# Side-chain replacements in a minibinder against an Hcy-binding domain

The target is an Hcy-binding domain-containing protein from Pseudomonadota: MTEIAFLDGGLGQEINKRSSAPGAHPLWSIMVMIEEGPDIIKAVHHDFINAGSKVVAVNAYSATPTRMTANGYGEHFEAVQKTAVRLARDARDEAGADVAIAGCLPPLVASYVASAAHDYEQSLDEYRKIVAMQKDGVDLFLIETISNLSEARAAVTAVTEAGFKAFVGLTIADDLTATLRSGEKLDSVLEALADDGVEAVMLNCSIPEAIDAAIPALASSGLRFGAYANGFTAIDGMTPGSTVDNLEARKDLGPEAYAVHVDRWIGHGASIIGGCCEIGPDHIAFLADHLTGQGHELVKLG

The starting binder has 78 residues: SVSIKEWKALFKELGLNMSDKQLENLTSGDPEKADELYQEIKQAVKDKDYAQAFSYIGELAQLAPGGNKRLVDYLFGK

Here is the predicted structure of the unmutated complex.
């Protein structure tokens, strides 16, 4: 029997399914929250709680100071951040659920494009602002989808100086090289983060096959580790022809197929499990039954 | 107007491998506005103002009929 910290899945696609407007805006989950109403956001949180998630991540992934300002919503930063936290807490309270509320420290400029990341000092400044907005309403922070070491370290510094453990999610190339999207070798990054005293490292928002190939490096690191993969078909250009054009929900990655990868990760010692993009409440519900049926205990992250 | 080849080169500088179909989707709905955005994105990349470059790319995504959700999902969603 193993305790497994059991996260939620991809909020954005679930929010988009419920939206009555096309979701092409760069702040789209935030625009839904502001313009259509908070009830959609809360309903998605309820769906993941009802599926068995023990962690509810706040809907603030796109609401960084950089992205809010660049899109003309800089004056809304504080209100948006506070609303995202409140809606997650309201969903927990309404469900009467014993779940943790996780703050979100995302890539500040764009997902997956490491060359666009801010330097350490600018990243630290922005992460401090995000932490200040979320810290009084959350139980922990998830640093998610980070493509390079410098941005990860800035996020680690921001959460640890605020008194929180650092849970660091890294996105690796969707190939078999075990490299961050910056090109930095995963082994080297893990060593640096272990020296920094982080609580755990996860591989997130990479395809399950890339995570499979990299999981032995996590197992050898001496760190607590986990994974939560993307359900997209061609997120990364794993072949020369793979592009953003090919991005869609994988038909070959239903709940049962995803669980095969999860079992493999747990077999190597992973203790933090969830889903990322296109991994929805059906996947989470299946995983909850699957893992408890194997004798695992699903717990909050903390 | 800005060619598909020019668009590919610009996105490649940002680390994005865009197909001809993706670029046709982004630019055909409002070619004049797309040309304006090309110049703005190119300048922002030259200035290393990536926040501004990706904000303009977000505007470009909205020019597509119904919006280009795939590009937005990739760059900005979770």

The site consists largely of target loops. It offers a nonpolar patch (V109, A110, V113, A116), a surface formed by A24, H25 and P26, a segment mixing nonpolar and acidic side chains (V244, D245, L247, E248), and an acidic strand residue, E144. The binder meets it mainly through its fourth and fifth helices. Below, target residues are labelled as such, and all others belong to the binder.

Structures and binding effects alike are inferred by computation here, not observed. Each mutant is built from the working design, the best so far, and compared with it.

1. The mutant N17M/F76V is expected to be a weaker binder than the start. In helix 5, F76 rests against target P26 and R67, and its backbone hydrogen-bonds to that arginine. Valine gives up these contacts for a backbone bond to target S111. Loop position 17 only grazes the target in either form, so the missing ring is the likelier cause, though the pair is not tested separately.

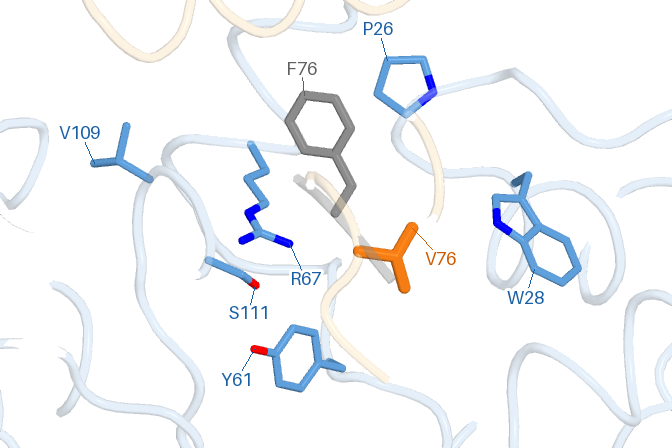
F76V, with the old side chain gray, the new one orange, and target residues including P26, R67 and S111 blue. These views use one predicted model apiece and draw its polar contacts as dashes; the text follows the consensus of the predictions, so the two can differ.

2. A51V with V72Q is far inferior by the score. A51 in helix 4 lightly brushes target T66, A70 and V109, while V72 in helix 5 lies against target A24 and W28. The mutant yields no reliable bound structure, so its contacts cannot be read. Crowding at 51 and misplaced polarity at 72 are both plausible.

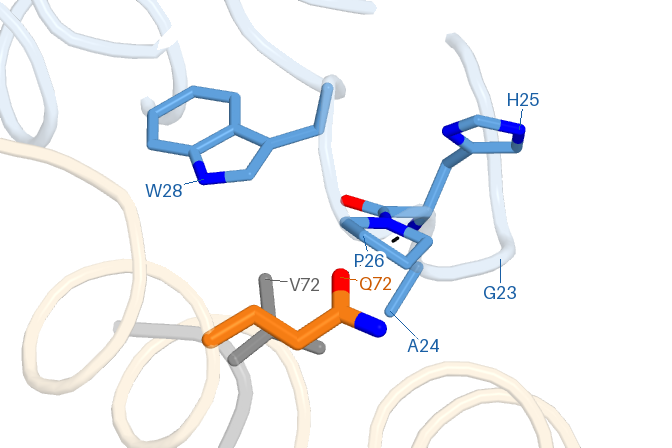
V72Q, shown with target A24, H25, P26 and W28.

3. Combining A51G and R70K is expected to give a stronger binder, and this becomes the working design. Glycine keeps alanine's marginal contacts. In helix 5, lysine retains the salt bridge to target E248 and the contact with target L247, but loses arginine's packing against target D245 and its hydrogen bonds to the target backbone. These contacts do not explain the gain, and neither replacement can be credited alone.

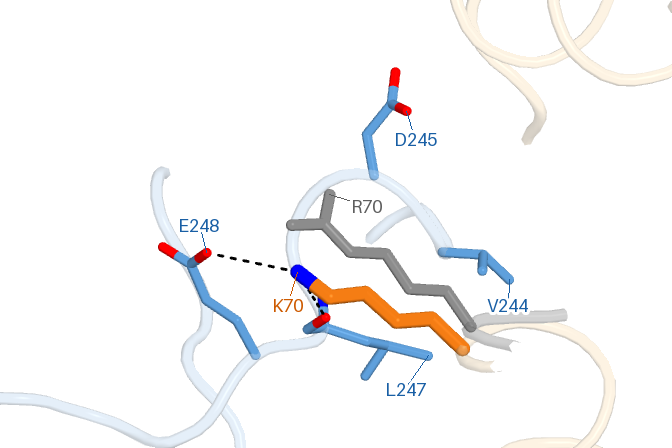
R70K beside target V244, D245, L247 and E248.

4. Q22K is inferior by the score and is set aside. Glutamine, in helix 2, touches target V244 and D245. Lysine keeps only the aspartate contact and forms no salt bridge, suggesting that a positive charge merely near an acid does not repay the lost packing.

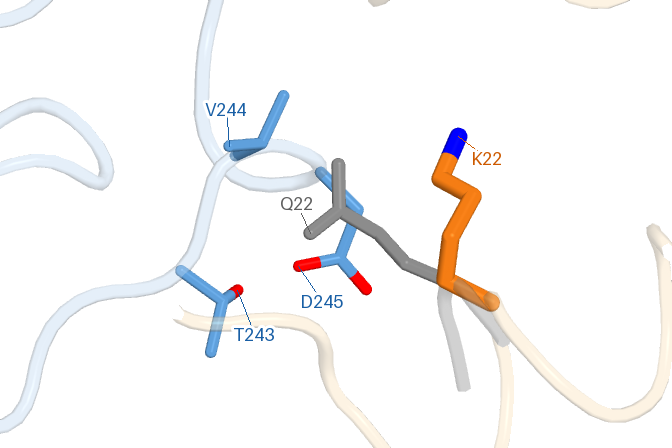
Q22K near target T243, V244 and D245.

5. With M18V and Y74F, the mutant is expected to be a weaker binder. Loop residue 18 skims target T243 before and after. In helix 5, phenylalanine meets target Y112, V244 and L247 just as tyrosine does. Elsewhere, some contacts form while others disappear, including the backbone bond from K78 to target G12. The penalty cannot be assigned to either the shorter loop side chain or the missing hydroxyl.

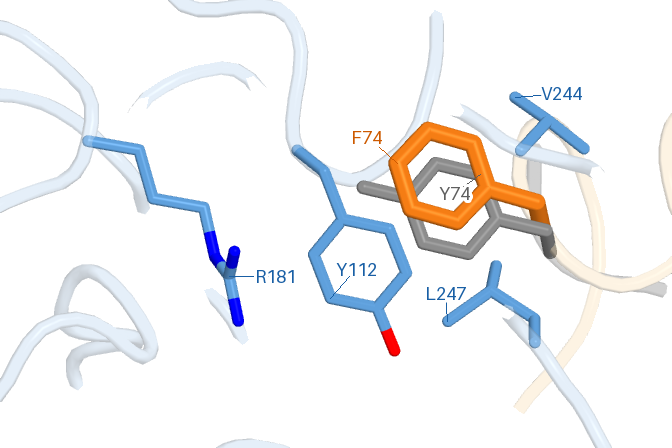
Y74F among target Y112, R181, V244 and L247.

6. The single replacement Y50F is superior by the score and is carried forward. Either ring, projecting from helix 4, lies against target A116. Removing the hydroxyl probably suits this nonpolar patch. Other contacts may also contribute: the L14 backbone now bonds to target S115, L16 reaches target V113, and D73 meets target W28.

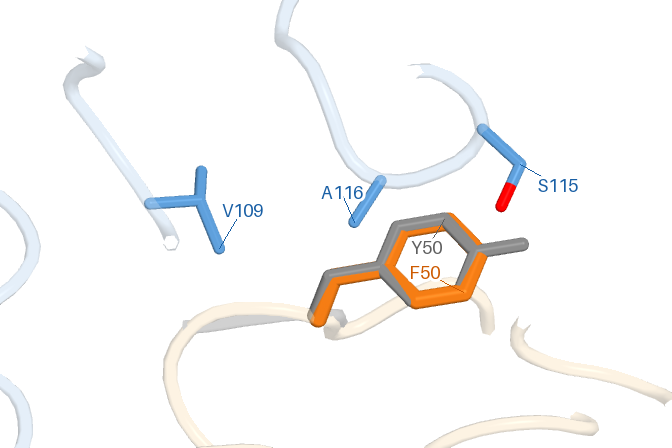
Y50F beside target V109, S115 and A116.

7. Q22R is expected to make a weaker binder, so the working design stands. Where glutamine leans on target V244, arginine hydrogen-bonds to that residue's backbone and forms a salt bridge with target D245. Meanwhile, D73 loses contact with target W28. The new polar bonds may not cover the cost of stripping water from the charges and ordering a long side chain.

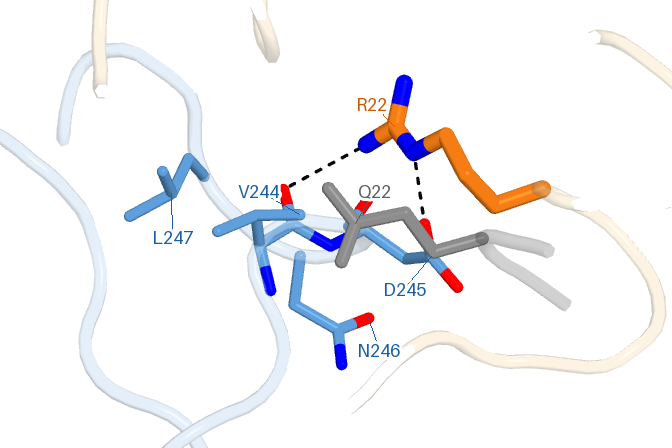
Q22R with target V244, D245, N246 and L247.

8. Q22R together with N68D is superior by the score, and both enter the working design. Arginine again bonds to target V244 and D245, while loop residue 68 only brushes target A24 in either form. Comparison with the preceding mutant shows that N68D helps when R22 is present, although its contacts do not reveal why. Aspartate might stabilize the nearby start of helix 5, since negative charge generally suits a helix's N-terminal end.

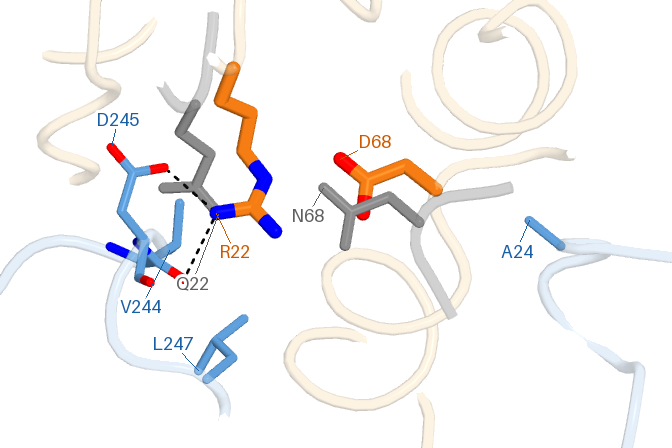
Q22R and N68D with target A24, V244, D245 and L247.

9. A much weaker binder is expected from V72M with F76W. Methionine keeps valine's contacts with target A24 and P26 and adds target H25. Tryptophan still lies against target P26 and R67, but the backbone bond to that arginine gives way to a bond with the backbone of target V109. Two larger side chains sharing one proline may crowd this surface.

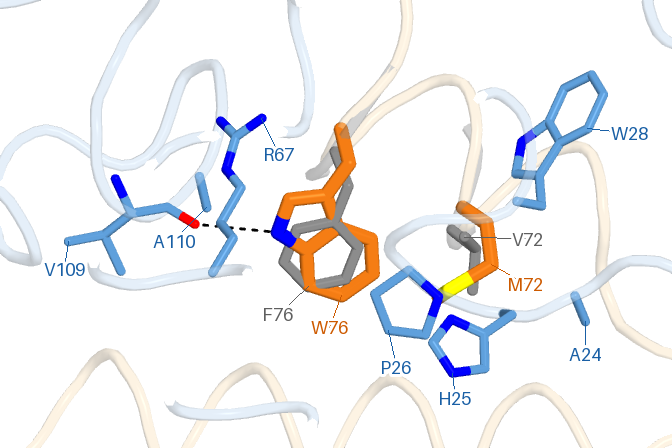
V72M and F76W with target A24, H25, P26, R67 and V109.

10. A61L leaves the score about level and is not retained. Alanine, in helix 4, scarcely reaches target A24, and leucine finds no lasting partner. Packing gained at S19 and L71 may offset packing lost at V72 and F76.

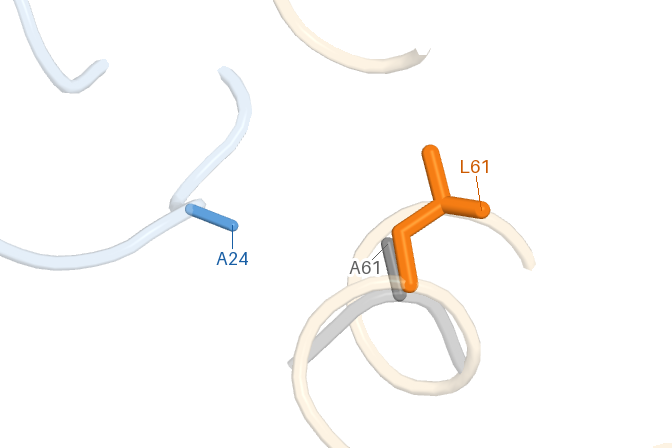
A61L near target A24.

11. By the score, F50D is far inferior. Aspartate still touches target A116, but it places a short, charged group where a ring meets a nonpolar surface. The order at this position, phenylalanine above tyrosine above aspartate, suggests a preference for hydrophobic side chains.

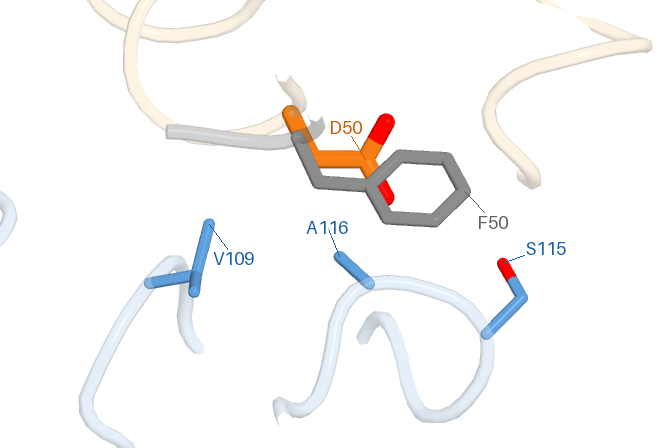
F50D beside target V109, S115 and A116.

12. The mutant F54I/Y74I is expected to be a far weaker binder. F54, in helix 4, spans target V109, A110, V113 and A116, whereas isoleucine reaches only target A110. At 74, isoleucine keeps target L247 but loses target Y112 and V244. Hydrophobicity without a ring's reach appears insufficient, though each replacement's share of the loss is unknown.

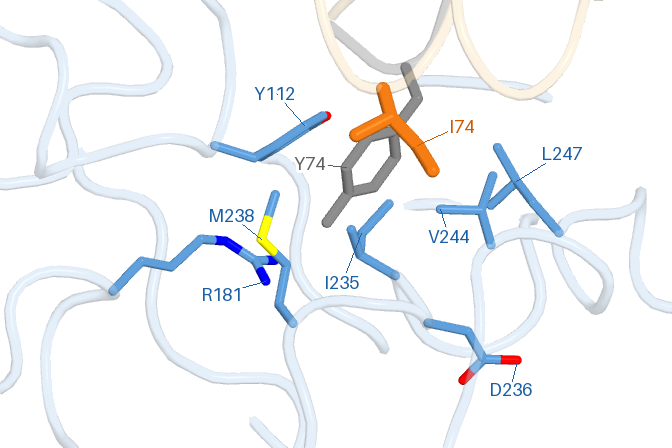
Y74I among target Y112, I235, V244 and L247.

13. Pairing L14S with F54W gives a mutant that is far inferior by the score. Serine, in helix 1, exchanges leucine's glancing contacts with target V113 and S115 for a backbone bond to the latter. Tryptophan covers the same target residues as phenylalanine. The contacts leave the loss unexplained; an oversized ring or poorer packing within the binder could be responsible.

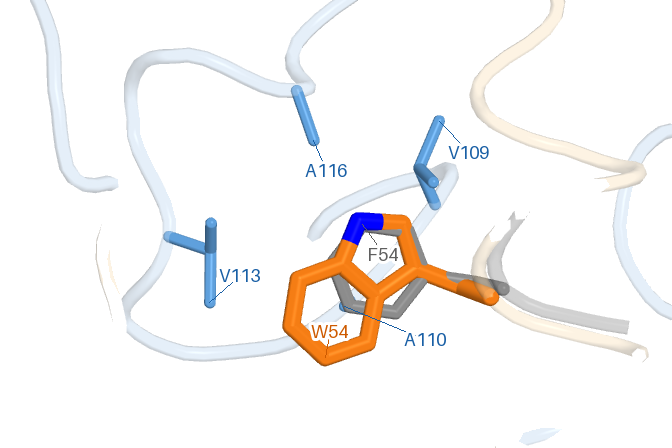
F54W against target V109, A110, V113 and A116.

14. L75P with K78G is expected to be a much weaker binder. L75, in helix 5, hydrogen-bonds through its backbone to target S111. Proline, which has no amide hydrogen and often distorts helices, loses this link and touches target M238 instead. The terminal K78 lies along target Y61, E144 and C276, forms a salt bridge with that glutamate, and bonds through its backbone to target G12. Glycine leaves only faint contacts there. Either loss could be costly.

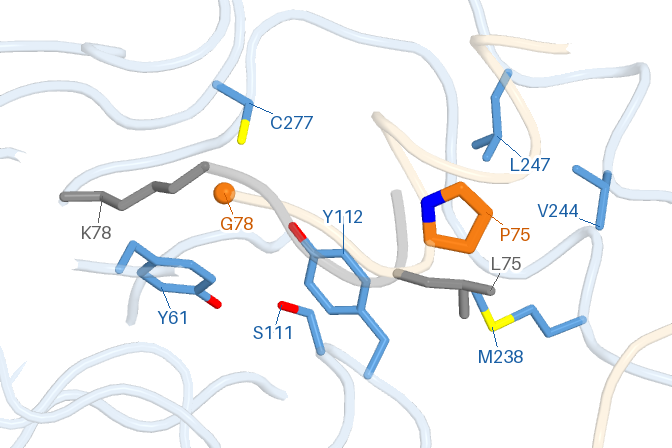
L75P and K78G with target Y61, S111, Y112 and M238.

The best design is mutant 8, which carries Q22R, Y50F, A51G, N68D and R70K and is expected to be a far stronger binder than the start: SVSIKEWKALFKELGLNMSDKRLENLTSGDPEKADELYQEIKQAVKDKDFGQAFSYIGELAQLAPGGDKKLVDYLFGK

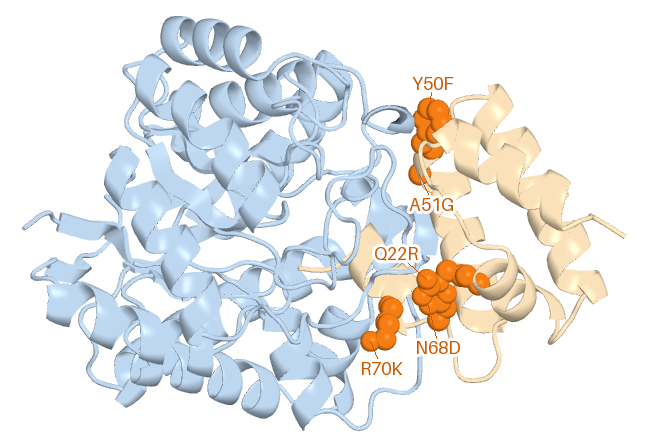
The final complex, with the target pale blue, the binder pale orange, and side chains that differ from the start as orange spheres.

Against this target, the predictions favor phenylalanines at binder positions 50 and 54, covering the nonpolar patch around target A116. They also favor a compact nonpolar residue at 72, tyrosine at 74, a backbone at 75 able to bond with target S111, phenylalanine at 76, and lysine at 78 facing target E144. Arginine at 22 pairs with target D245, but is favored only alongside aspartate at 68, and glycine at 51 is supported jointly with lysine at 70. S55 and Q62 add contacts whose importance is untested.

The predictions argue most directly against negative charge at 50 and lysine at 22. Paired replacements also caution against shrinking or enlarging the interface rings, or disrupting the binder's C-terminal hydrogen bonds and salt bridge.